Mutating a nanobody against a Solimonas RraB domain protein

The target was a regulator of ribonuclease activity B (RraB) domain-containing protein from Solimonas, possibly just one domain of it. The site lay across its beta strands and adjoining loops, mixing acidic, polar and hydrophobic side chains.

Target: MSEEATLEGEHREREQNRLAVEALEDNGDDLATPREIDHFIYFDDLDGLTRFEQQVQGLGFRLRHHVETEQGRPGLQVYRIDIPSLERIDEVTLPLYRAALACGGQYDGWESQVVE

Starting nanobody: QVQLQESGGGLVMTGGSLRLSCAVSGRTSGIHVMAWFRQAPGKEREFVSGMNLGRGLTYSADSVKDRFTISRDKTKNTVYLQMNSLKPEDTAVYYCAAGVRFPSHDIDRVDAYYYWGQGTQVTVSS

All structures and outcomes here came from computer prediction, not measurement, and may not reflect real binding. Numbering is sequential along each chain, not an antibody scheme.

Initially, the binder's CDR2 made most of the contacts. Its R55 formed salt bridges with target D108 and E111, L57 rested on target F40, Y42, V67 and T69, and its backbone paired with target E68 and E70. Each variant was built on the best design so far, the baseline.

S104→G in CDR3 weakened predicted affinity. The serine had only grazed target Q77 and E111, and the glycine brushed target D38 and R64 instead. Binder T58 also lost a hydrogen bond to the target's E68 backbone, so a more flexible loop may have unsettled contacts elsewhere.

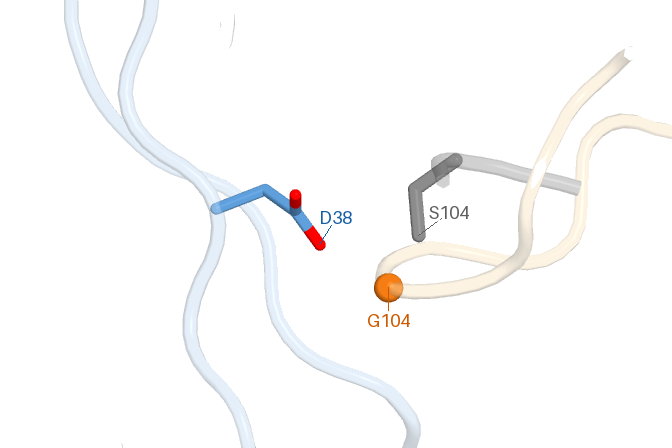
S104→G near target D38, with the old binder overlaid on the new pose (old side chain gray, new orange, target blue). Only one of the repeated predictions is pictured each time, with dashes for its possible hydrogen bonds; the description keeps to bonds found in a majority of the models.

N52→V/S104→T appeared to impair binding severely in the model. Both original residues had lightly touched target E111, and the variant had no reliable docking position. Beta-branched side chains may have strained the loops, but such faint contacts did not explain so large a drop.

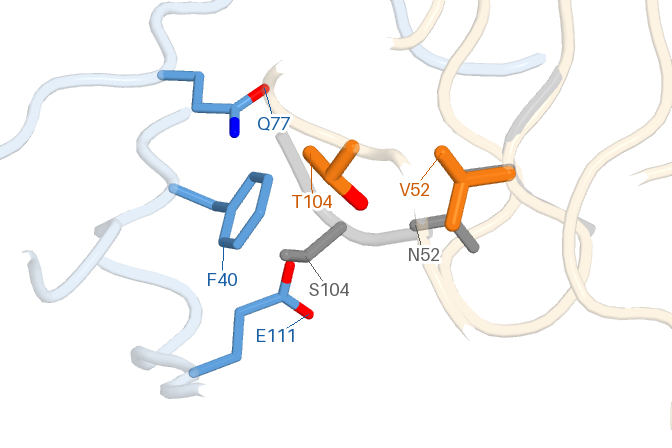
N52→V/S104→T with target F40, Q77 and E111.

The L57→Y/F102→Y variant was predicted to engage the target less strongly than the baseline. Y57 gained a hydrogen bond to target D108 but gave up the leucine's contact with Y42, while Y102 merely skimmed target E111. The binder shifted, losing its R55 salt bridge to target D108, its M51 packing on E70 and its T58 bond to the E68 backbone. Tyrosine may have been too bulky at 57, though it was not tested alone.

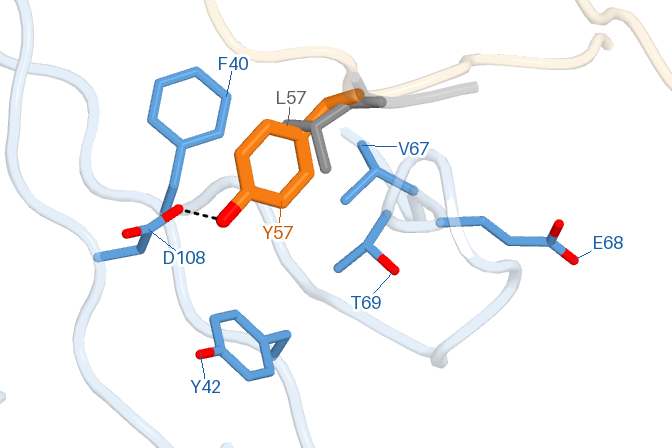
L57→Y among target F40, Y42, V67, E68, T69 and D108.

R101→E came out stronger than the baseline in the prediction. Neither side chain held a steady contact with the target, but the neighbors gained: binder F102 packed against target Q113, the S104 backbone hydrogen-bonded to Q77, and H105 to R64. Adding an acid is an unexpected way to suit an acidic target, so the effect probably came through the shape of CDR3. This became the baseline.

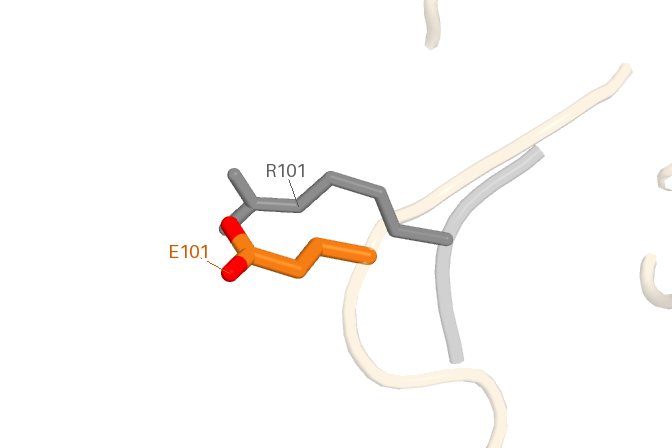
R101→E, with no target residue near enough to draw.

With R55→K/L57→F/Y59→F/I107→R, predicted binding deteriorated sharply, and no convincing complex formed. Lysine has less reach and fewer hydrogen-bond donors than the arginine that had spanned target D108 and E111. F57 added bulk to the hydrophobic patch, F59 lacked the hydroxyl that had bonded to target Q77, and R107 put a charge beside target H65. Any of these could have contributed.

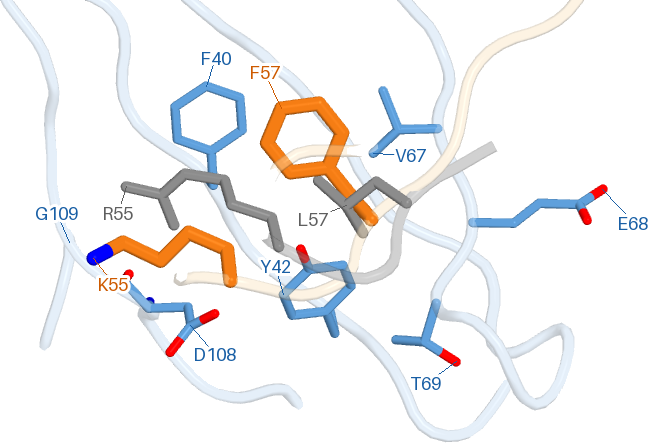
R55→K/L57→F with target F40, Y42, V67, E68, T69, D108 and G109.

The modeled interaction suffered with N52→R. Where the asparagine had made no lasting contact, the arginine lay against target F40 and formed a salt bridge with E111. Meanwhile binder H105 lost its hydrogen bond to target R64. That may have offset the gain, and an attractive new charge pair was not enough here.

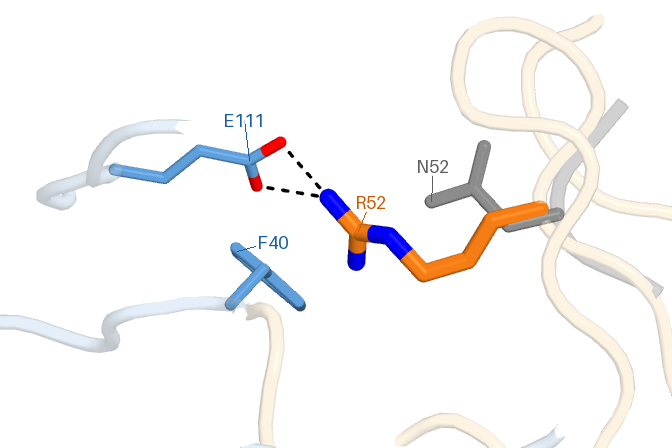
N52→R beside target F40 and E111.

R55→W/T58→N/S104→W/H105→E greatly weakened predicted affinity, leaving the binder's placement uncertain. Tryptophan could not replace the salt bridges of R55 and probably crowded position 104, where serine had by then been packing on target F40 and bonding to Q77 and E111. The histidine that had bonded to target R64 was also gone. T58 had bound through its backbone, so its replacement was harder to judge.

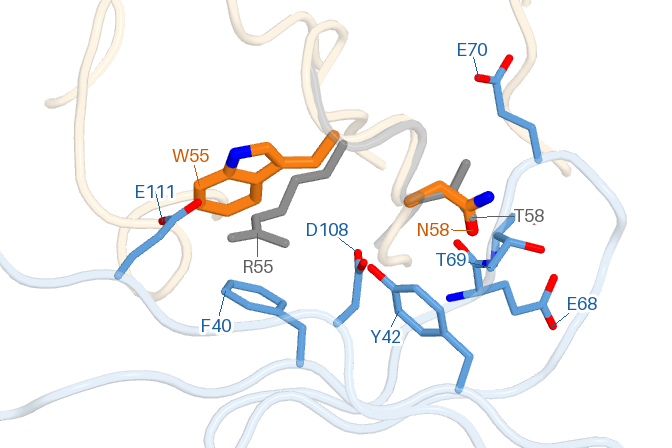
R55→W/T58→N overlaid on the earlier pose, with target F40, Y42, E68, T69, E70, D108 and E111.

F102→W/S104→G appeared to impair modeled binding badly. W102 hydrogen-bonded to target E111 in place of the phenylalanine's packing on Q113. G104 kept only a faint touch on target Q77, losing the serine's hydrogen bonds and its contact with F40. Glycine had already been unfavorable here alone, which made it a likely contributor.

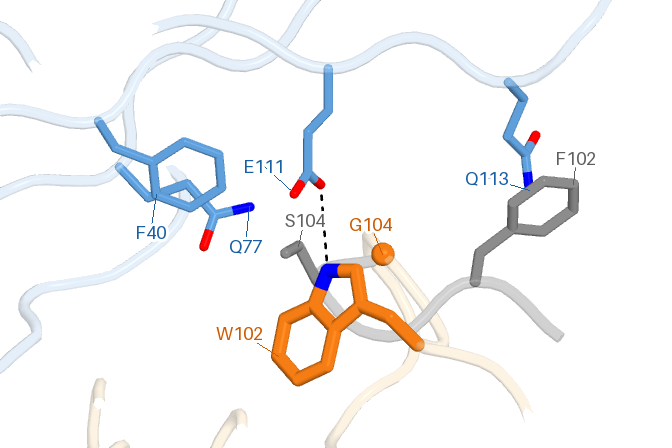
F102→W/S104→G with target F40, Q77, E111 and Q113.

The N52→R/T58→R variant was expected to engage the target more strongly than the baseline. R52 again paired with target E111. R58 kept the backbone hydrogen bond to target E68 while adding a salt bridge to it and packing on E70, as suits a long, positive side chain at an acidic edge. Binder F102 lost its contact with target Q113, and S104 its bond to E111. Since N52→R alone had scored worse, T58→R evidently made the difference, though R52 may have helped in its company. Both were carried forward.

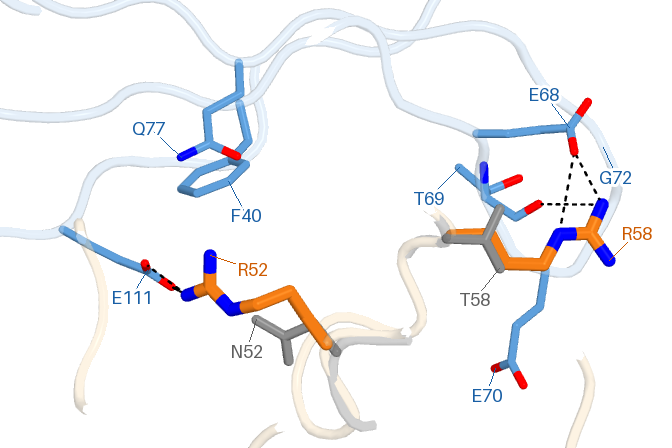
N52→R/T58→R with target F40, E68, T69, E70, G72, Q77 and E111.

S104→D was far weaker than the baseline in the prediction. In this background the serine had hydrogen-bonded to target D38, whereas the aspartate only grazed Q113. A carboxylate near target D38 and E111 was probably repelled.

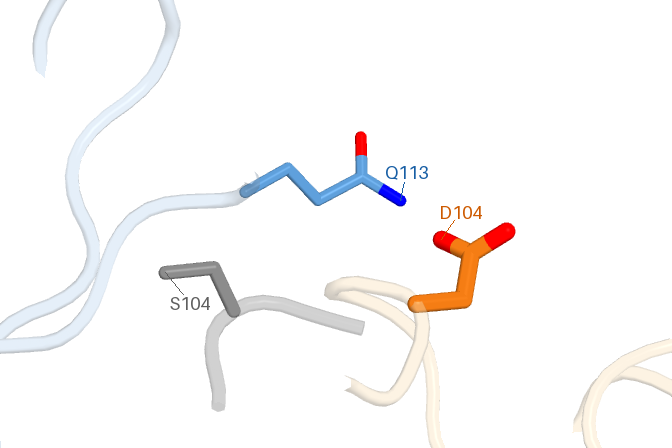
S104→D near target Q113, with the old binder overlaid on the new pose.

For R52→K/R55→I/R58→K/D108→N, computed binding fell steeply, with no dependable binding mode. The arginines had formed salt bridges with target E111, D108 and E68. Lysines preserved the charge at 52 and 58 but not the flat guanidinium group, and isoleucine removed both at 55. The binder's own D108 had only brushed target H65, so the arginine losses seemed the likelier cause.

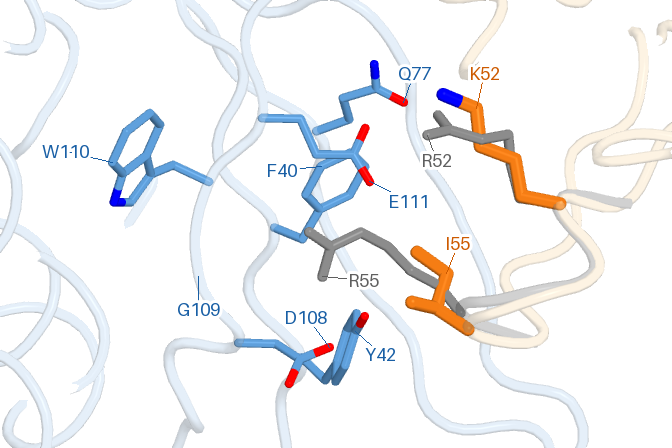
R52→K/R55→I overlaid on the earlier pose, with target F40, Y42, Q77, D108, G109, W110 and E111.

The predicted interaction suffered heavily with L57→N/R58→L/D106→V/D108→P, and the model could not place the binder with confidence. N57 offered a polar group to the hydrophobic patch that leucine had covered, and L58 could not pair with target E68. The binder's aspartates had been marginal contacts near target R64 and H65, although proline could also have distorted CDR3.

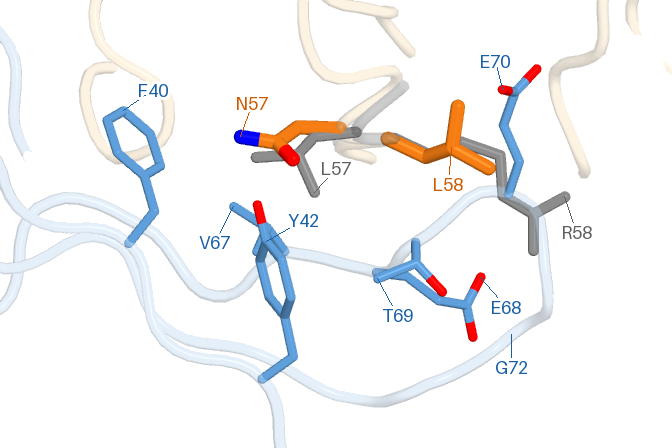
L57→N/R58→L overlaid on the earlier pose, with target F40, Y42, V67, E68, T69, E70 and G72.

P103→N/S104→N/H105→P/D106→Y improved predicted affinity. The old residues had made little contact apart from the serine's bond to target D38, which N104 gave up. N103 now packed on target E111 and S112 and bonded to the S112 backbone. P105 sat against target R64 and Q113, its backbone bonding to Q77, and Y106 both packed on and hydrogen-bonded to R64. Binder E101 gained a bond to target Q113, while R52 traded its E111 salt bridge for packing on F40. Moving the proline may have set the loop in a better-fitting shape, but no mutation could be credited alone. The whole set joined the baseline.

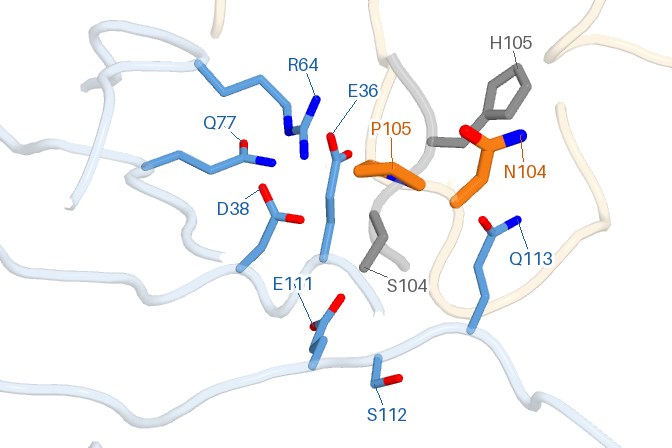
S104→N/H105→P with target E36, D38, R64, Q77, E111, S112 and Q113.

G56→Y appeared to impair binding greatly in the model. The tyrosine kept the backbone hydrogen bond to target E70 and added packing there, and binder R52 regained its salt bridge with E111. The contacts therefore did not explain the drop. Possibly this turn needed a backbone shape that glycine adopts most easily.

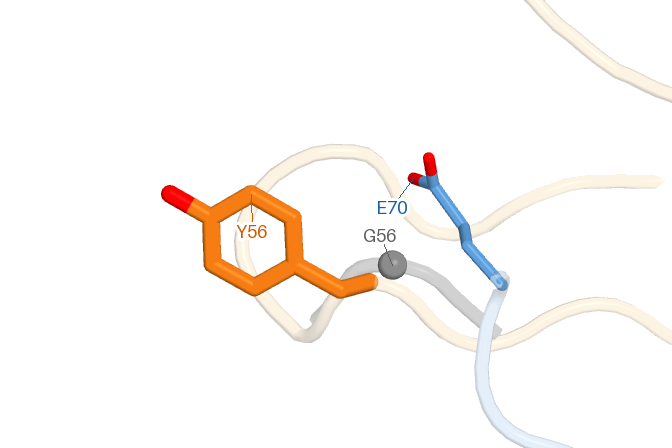
G56→Y beside target E70.

The R52→L/G56→S/R58→P/P105→L variant was predicted to engage the target far less strongly than the baseline, and found no trustworthy pose. Proline at 58 removed both the salt bridge to target E68 and a backbone NH available for strand pairing. The variant also replaced the turn glycine, the arginine on target F40 and the proline against target R64 and Q113, so the cause could not be isolated.

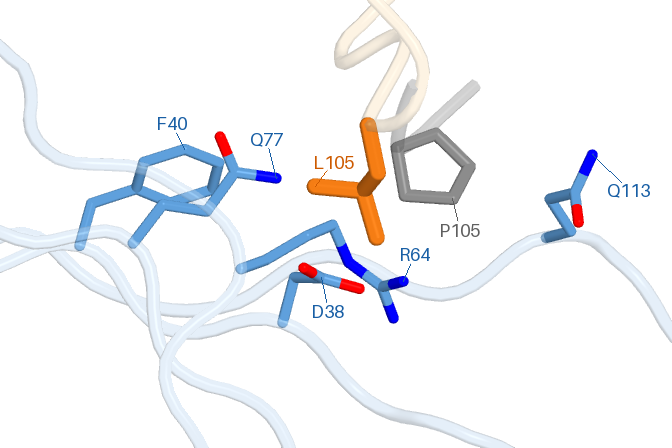
P105→L overlaid on the earlier pose, with target D38, F40, R64, Q77 and Q113.

The best design overall carried N52→R/T58→R/R101→E/P103→N/S104→N/H105→P/D106→Y. Its predicted binding was far better than the start's, with a confidently modeled interface.

Final nanobody: QVQLQESGGGLVMTGGSLRLSCAVSGRTSGIHVMAWFRQAPGKEREFVSGMRLGRGLRYSADSVKDRFTISRDKTKNTVYLQMNSLKPEDTAVYYCAAGVEFNNPYIDRVDAYYYWGQGTQVTVSS

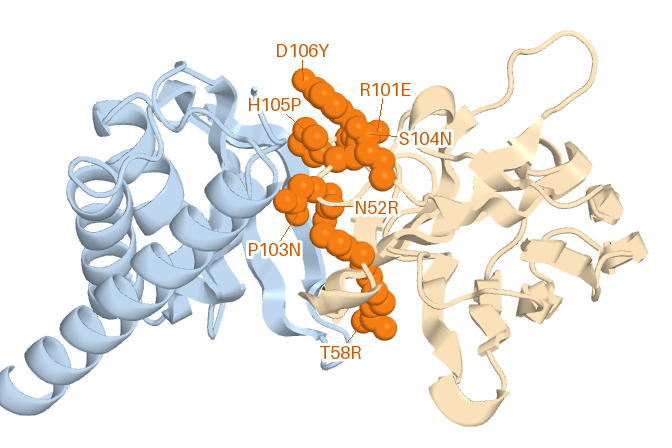
The final complex, target pale blue and binder pale orange, with side chains that differ from the start as orange spheres.

For this target, the predictions favored a CDR2 with arginine at 55 against target D108 and E111, leucine at 57 on the F40, Y42, V67 and T69 patch, and tyrosine at 59 reaching H65, V67 and Q77. Those positions were only ever changed alongside others, so their individual importance remained an inference. Glycine at 56 and arginine at 58 suited the target's acidic E68 to E70 edge, supported by binder M51 and R72, while arginine at 52 was favored only together with R58.

In CDR3, the predictions favored glutamate at 101 and the combination of N103, N104, P105 and Y106, which offered neutral hydrogen bonding and packing around target R64, Q77 and E111 to Q113. They argued against glycine or aspartate at 104, a bulky residue at 56, and sets of mutations that replaced R55 or L57. They also warned against trusting a new salt bridge or hydrogen bond without checking the rest of the interface.